The starting design is an 89-residue minibinder set against a DUF4251 domain-containing protein from Capnocytophaga.

Target sequence: MKKNILKLFLLLTFTAIISQKIHSQEIDVVNRSGSLIVLPTFNNIMLAFTDENFVYNIMSKYNYSQKEGFLVARSDDYYAIKTSSNKLLFRCLPIDKVFFALALKDYQRYVSPSPEEYEGEDGVTYVFERKTNGMILSITLIINKLGGDIFVTINKDI

Starting binder sequence: DDDDERVVLRLVLKIEIRRGGKVVKEPIVLYIKVPRSLLKDDDKLRAKVEDNVEFYLWGYLDDDGDEIDVDVDVENDDSRRRFRFRFRR

The two are predicted to dock like this:
């Protein structure tokens, strides 16, 4: 019951955000050196939290495999995804700058047009946040010398 | 309304992998956003930081998979806290 209630709130939250456009039930992917790589689009973030078949679909359709808690694509570049009920991580080692540029534009459109920006010696971080239906969606996009990460959380407003 | 203000915390992670023989020498910086009221309760702050850091780091450094120690400096505009965590997978 509590998991179904959380799922409903997440669905309502994303539906409210997406009501500004028709969303897709298909997972957004890109071809990288012969491998289909799951993009960190806002639509895919929504699917990761609301579609109970998300993990199954990326493993069965795009040949992601489990490796120590991560879903990893078979490519020359390391692309990894980690999911839970309220957290999501996309990771690239080394960074795929086109990947992250597309994500930035998508998050400016659907989450926050003016993310907070933090520059340091080691790289740059963008923090996007949107509050809807008593839920807070936060996306932290990190570009540093280790690679690139997109860290997503969704929580009740506390 | 102002009681629900959210603030960005700068987390500076210093990581040591105990059994793989590898030490990550360069700090990793992670930003999280939390309610300002969380800063008034060190136990809740610690738990929130632990949860996010563990999720963020899990699997990232693990070729041997035993234990890592992480010192986390938590910074905002005018305060600094330090927590130490040990994670095992």
């Amino acid at each position: 019951m509590k998991k179904n209630i959380l799922k409903l709130f997440l669905l309502l939250t994303f539906t409210a955000i997406i009501s500004q456009k028709i969303h897709s039930q298909e997972i957004d992917v890109v071809n990288r050196s012969g491998s289909l790589i799951v993009l960190p689009t806002f639509n895919n973030i929504m699917l990761a939290f609301t579609d109970e078949n998300f993990v199954y679909n990326i493993m069965s359709k795009y040949n992601y495999s489990q490796k120590e808690g991560f879903l990893v694509a078979r490519s020359d570049d390391y692309y990894a995804i980690k999911t839970s009920s309220n957290k999501l991580l996309f990771r690239c080692l080394p960074i795929d700058k086109v990947f992250f540029a597309l994500a930035l534009k998508d998050y400016q459109r659907y989450v926050s047009p003016s993310p907070e920006e933090y520059e340091g010696e080691d790289g740059v971080t963008y923090v996007f946040e949107r509050k809807t239906n008593g839920m807070i969606l936060s996306i932290t996009l990190i570009i540093n010398k280790l690679g690139g990460d997109i860290f997503v959380t969704i929580n009740k407003d506390i | 309304d102002d009681d629900d203000e959210r603030v960005v915390l700068r987390l500076v992670l210093k990581i040591e992998i105990r059994r793989g023989g590898k030490v990550v020498k360069e700090p990793i910086v992670l930003y999280i956003k939390v309610p300002r009221s969380l800063l008034k309760d060190d136990d809740k702050l610690r738990a929130k930081v632990e949860d996010n850091v563990e999720f963020y780091l899990w699997g990232y450094l693990d070729d041997d998979g035993d234990e890592i120690d992480v010192d986390v400096d938590v910074e905002n505009d005018d305060s600094r806290r330090r927590f130490r965590f040990r994670f095992r997978r």

The binder lies across a site made mostly of strands. Its second helix sets Phe55 against target Lys82, Lys87, Leu88 and Phe151, and Tyr56 against target Leu89, Ile142 and Asp149. Its first and third strands bring Val8 and Tyr31 to target Tyr118, while binder Arg6 and Lys33 reach an acidic patch formed by target Glu116 and Glu129. All structures and changes in binding here come from computation, not experiment.

## Mutant 1

Val8Tyr with Tyr56Ile gives a large predicted loss. Val8 rests against target Tyr118, and Tyr56 combines nonpolar contact with a hydrogen bond to target Asp149. Isoleucine has no hydroxyl to offer, but the mutant cannot be placed reliably and neither edit can be singled out.

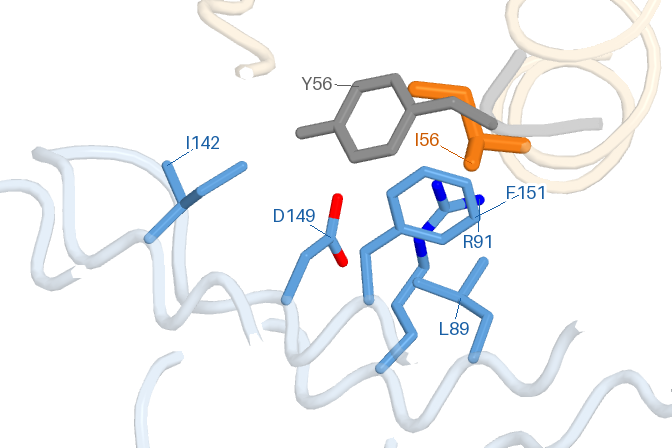
Tyr56Ile near target Leu89, Ile142 and Asp149, with the old side chain gray, the new one orange and target residues blue. In every panel, a dashed line is a polar contact in that particular model; only those that persist from model to model count as bonds in the text.

## Mutant 2

Together, Val8Leu, Phe55Tyr and Tyr60Trp are computed to be strongly unfavorable. Each enlarges a contacting side chain, including Tyr60 beside target Arg91. Crowding is plausible, though the resulting pose is too uncertain to show it.

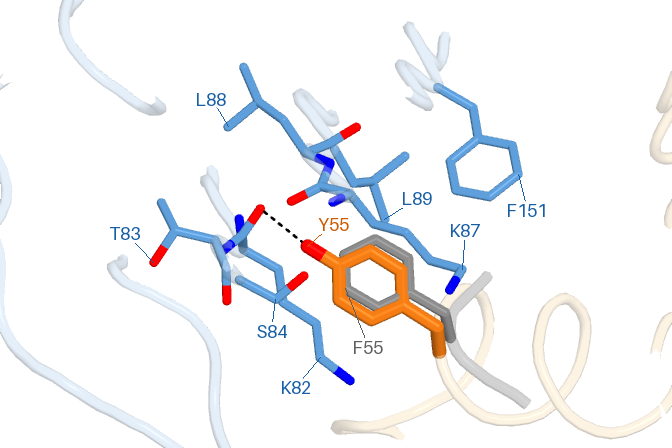
Phe55Tyr among target Lys82, Lys87, Leu88 and Phe151.

## Mutant 3

With Lys33Arg, Tyr56Phe and Tyr60His, the binder is less likely to bind, by the model. Position 33 stays positive, position 56 loses its hydroxyl, and a smaller ring replaces the one against target Arg91. No trustworthy pose emerges to separate these effects.

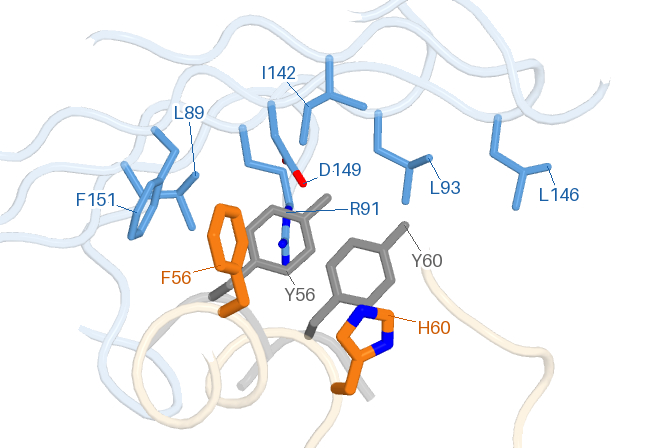
Tyr56Phe and Tyr60His near target Leu89, Arg91 and Asp149.

## Mutant 4

Glu26Ala plus Phe55Tyr brings a large predicted loss. The pose is again unresolved, but Glu26 only grazes target Lys145, so suspicion falls on Phe55. Its closely surrounded ring may have little room for a hydroxyl.

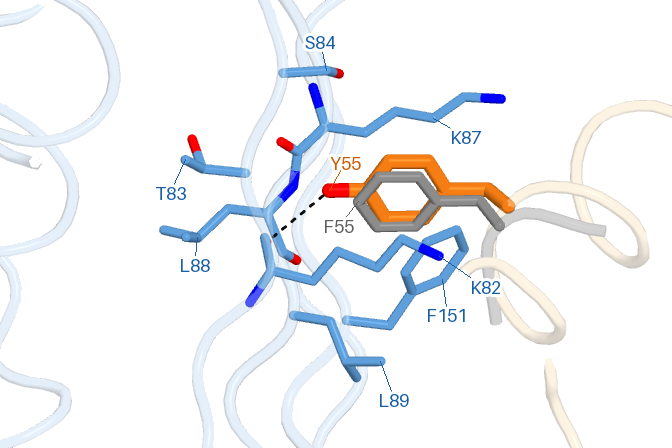
Phe55Tyr beside target Lys82, Thr83, Leu88 and Phe151.

## Mutant 5

The pair Phe55Asn and Tyr60Gln is computed to be very unfavorable. Amides replace the rings that meet target Phe151 and Arg91, probably sacrificing buried surface, although no dependable pose confirms this.

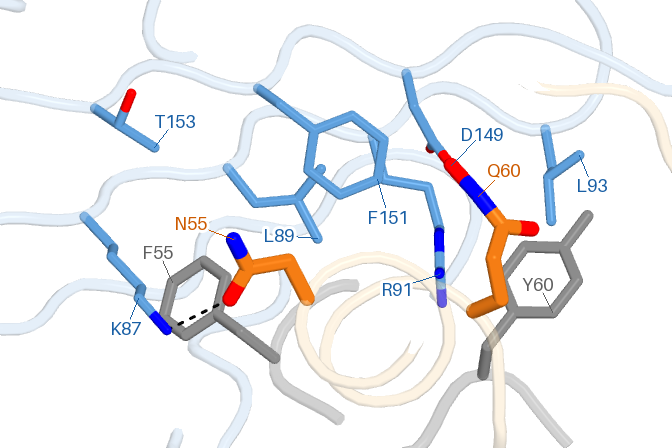
Phe55Asn and Tyr60Gln near target Lys87, Arg91 and Phe151.

## Mutant 6

Val8Thr and Ser79Val yield a large predicted gain, and this becomes the working design. Threonine, about the size of valine, keeps the contact with target Tyr118 and adds a hydrogen bond to target Glu116. Elsewhere, binder Lys33 now meets target Val127, and binder Asp62 no longer sits so close to the like-charged target Glu68. Position 79 makes no lasting target contact, so Thr8 is the likelier contributor, though it is not tested alone.

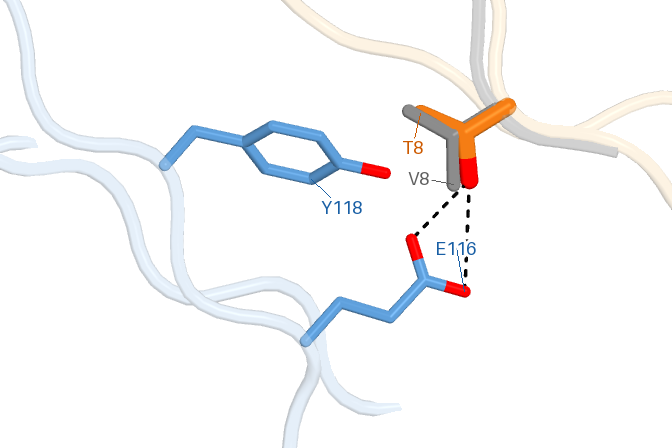
Val8Thr beside target Glu116 and Tyr118.

## Mutant 7

Tyr31Glu, Phe55Val and Asp62Glu make the binder much less likely to bind, by the model. Tyr31 lies against target Tyr118 and Thr125, so both binder strand and helix lose a well-seated ring, while position 62 stays acidic. The lost rings are a reasonable explanation, but the new placement is uncertain.

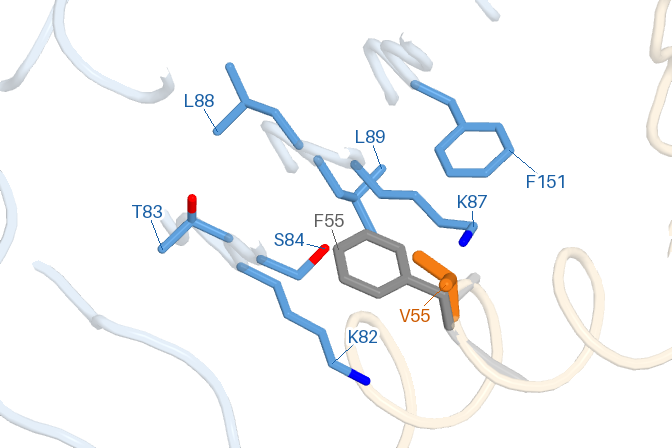
Phe55Val, overlaid on the earlier design's pose, near target Lys82, Leu88 and Phe151.

## Mutant 8

Asp51Glu with Asp62Val is computed to be unfavorable. Glu51 keeps the salt bridge to target Lys87, and Val62, like the aspartate, just brushes target Glu68. Binder Lys48 loses a hydrogen bond to target Asn155, while binder Pro35 gains contact with target Ile158. These shifts do not clearly explain the result.

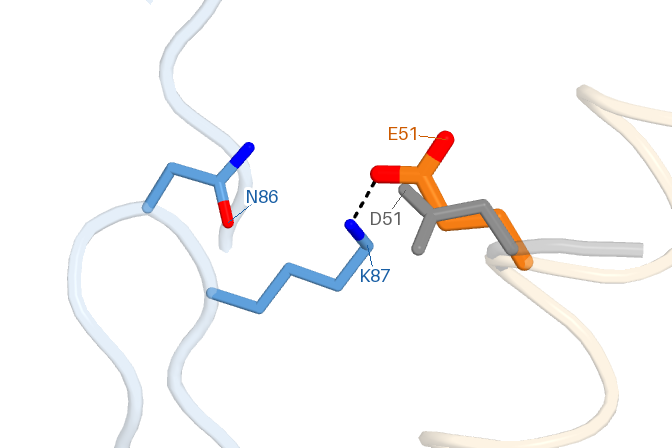
Asp51Glu beside target Asn86 and Lys87.

## Mutant 9

A large predicted loss follows Lys48Ala, Asp51Trp and Tyr56Gln. These helix edits remove the side chains bonded to target Asn155, Lys87 and Asp149, respectively. With no reliable pose, their shares of the loss are unknown.

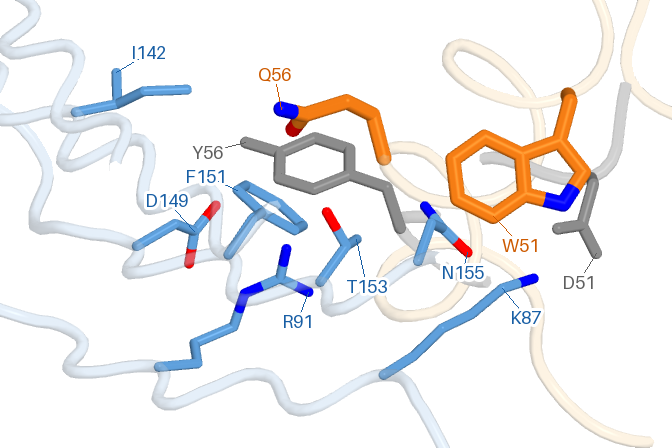
Tyr56Gln and Asp51Trp near target Lys87, Asp149 and Phe151.

## Mutant 10

Asp4Asn, Lys33Arg and Ile68Met are computed to be favorable, and all three enter the working design. In the preceding design, Lys33 forms a salt bridge only with target Glu116. Arg33 bridges both target Glu116 and Glu129 and also touches target Ser138, as suits its broad guanidinium group. Neither Asn4 nor Met68 holds a target contact, which points to Arg33. Its presence in mutant 3 suggests that the accompanying edits or the surrounding sequence matter.

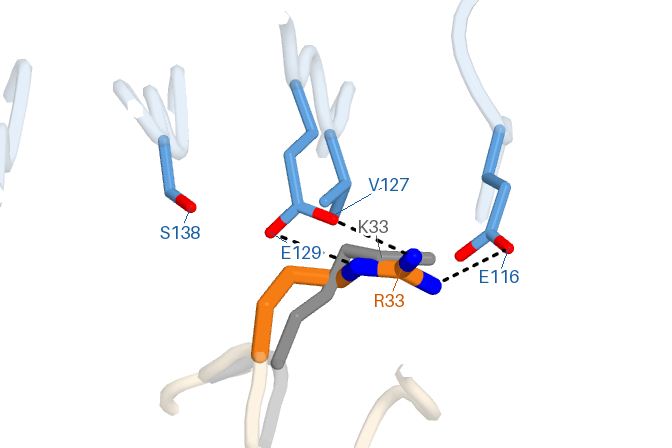
Lys33Arg among target Glu116, Val127, Glu129 and Ser138.

## Mutant 11

Combining Leu30Ile, Arg33Trp and Asn52Asp produces a large predicted loss. Tryptophan cannot form salt bridges with the acidic patch, and the other edits alter the shape or charge of residues touching target Phe151. Any could contribute, since the model finds no convincing pose.

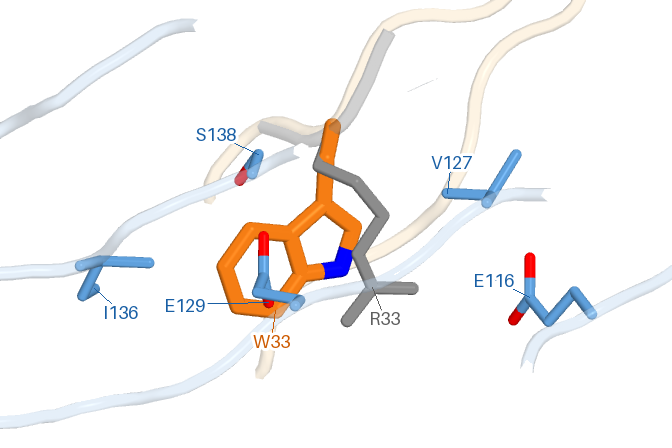
Arg33Trp, overlaid on the earlier design's pose, near target Glu116, Val127 and Glu129.

## Mutant 12

Lys48Phe, Trp58Gly and Asp62Lys leave the binder more likely to bind, by the model, and are carried into the working design. Phe48 gives up the hydrogen bond to target Asn155, and Gly58 retains little of the tryptophan's contact with target Lys82. Lys62, however, settles against target Glu68, where the aspartate had no lasting contact. Charge complementarity may outweigh what is surrendered, although no salt bridge is seen and the edit is not isolated.

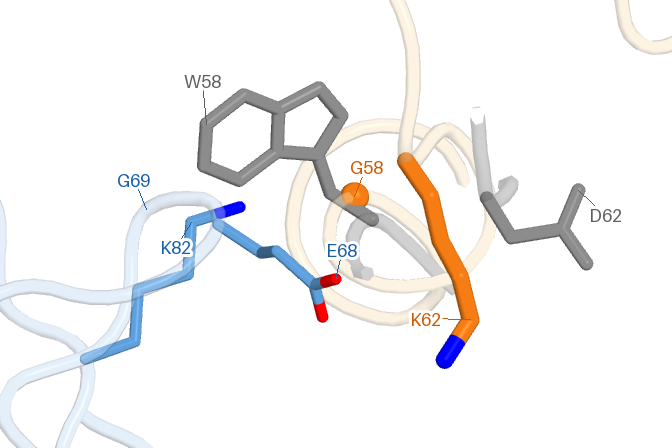
Trp58Gly and Asp62Lys near target Glu68, Gly69 and Lys82.

## Mutant 13

For Thr8Arg with Asn52Tyr, the predicted loss is large. The new residues still touch target Tyr118 and Phe151, respectively, but position 8 loses its hydrogen bond to target Glu116. Binder Leu30 also leaves target Phe151, binder Tyr31 loses its backbone hydrogen bond to target Thr140, and binder Arg33 loses its bridge to target Glu116. The added bulk may be displacing the third strand.

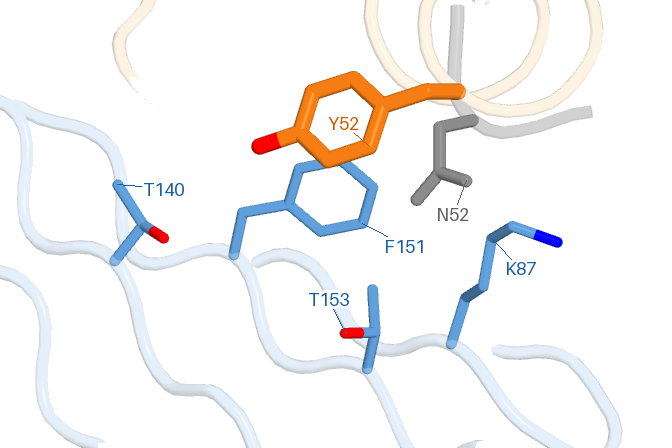
Asn52Tyr near target Lys87, Thr140 and Phe151.

## Mutant 14

Thr8Tyr, Tyr56Arg and Gly59Val are computed to be highly unfavorable. They replace the compact threonine, put a charge beside target Leu89 and Ile142, and add bulk near target Phe70. Each could disturb the fit, but the pose is too doubtful to say which does.

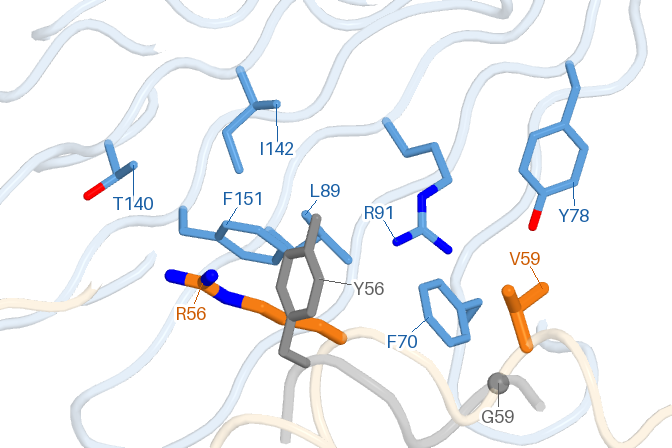
Tyr56Arg and Gly59Val near target Phe70, Leu89, Arg91 and Ile142.

## Mutant 15

By the model, Thr8His with Tyr56His is far less likely to bind, and its placement is unclear. Histidine can form hydrogen bonds, but it may be too bulky at position 8 and too short at position 56 to reproduce those to target Glu116 and Asp149.

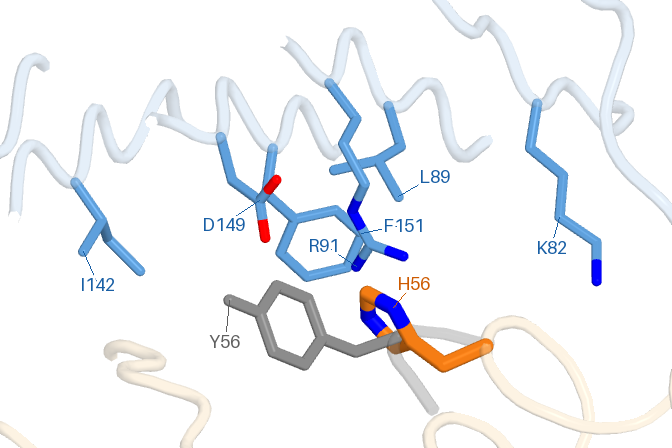
Tyr56His near target Leu89, Ile142, Asp149 and Phe151.

## Mutant 16

Arg33Pro, Gly58Phe and Arg81Lys result in a predicted loss. Pro33 still touches target Val127, Glu129 and Ser138, but both salt bridges disappear. Phe58 adds contact with target Glu68 and Lys82, apparently too little to compensate, while position 81 stays off the interface.

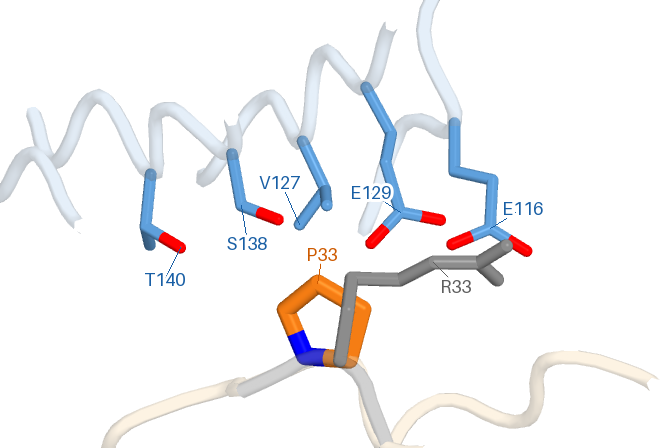
Arg33Pro among target Glu116, Val127, Glu129 and Ser138.

## What the target wants

The best design overall is mutant 12, carrying Asp4Asn, Val8Thr, Lys33Arg, Lys48Phe, Trp58Gly, Asp62Lys, Ile68Met and Ser79Val. It shows a large predicted gain over the start, and its interface is modelled with confidence.

Final binder sequence: DDDNERVTLRLVLKIEIRRGGKVVKEPIVLYIRVPRSLLKDDDKLRAFVEDNVEFYLGGYLKDDGDEMDVDVDVENDDVRRRFRFRFRR

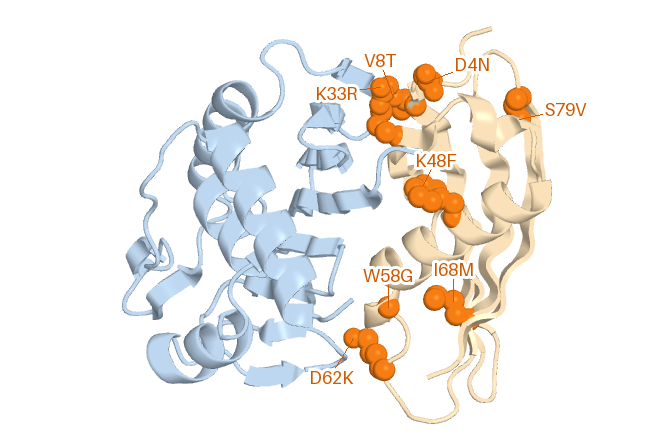
The final complex, with the target pale blue, the binder pale orange and side chains that differ from the start as orange spheres.

The predictions favor an aromatic center on the binder: Phe55 against target Leu88 and Phe151, Tyr56 covering target Leu89 and Ile142 while bonding to target Asp149, and Tyr31 against target Tyr118. Binder Leu30 and Asn52 add further contact with target Phe151.

Around this center, they favor matched polar groups. Binder position 8 suits a small hydroxyl-bearing residue for target Glu116, and binder Arg6 and Arg33 serve the acidic patch. Binder Asp51 answers target Lys87, and binder Lys62 suits target Glu68. The tryptophan at binder position 58 appears dispensable.

The predictions argue against replacing binder Phe55 or Tyr56, even conservatively, against enlarging binder position 8, and against removing the positive charge at binder position 33. Because every mutant combines edits, these preferences are inferred from recurring patterns.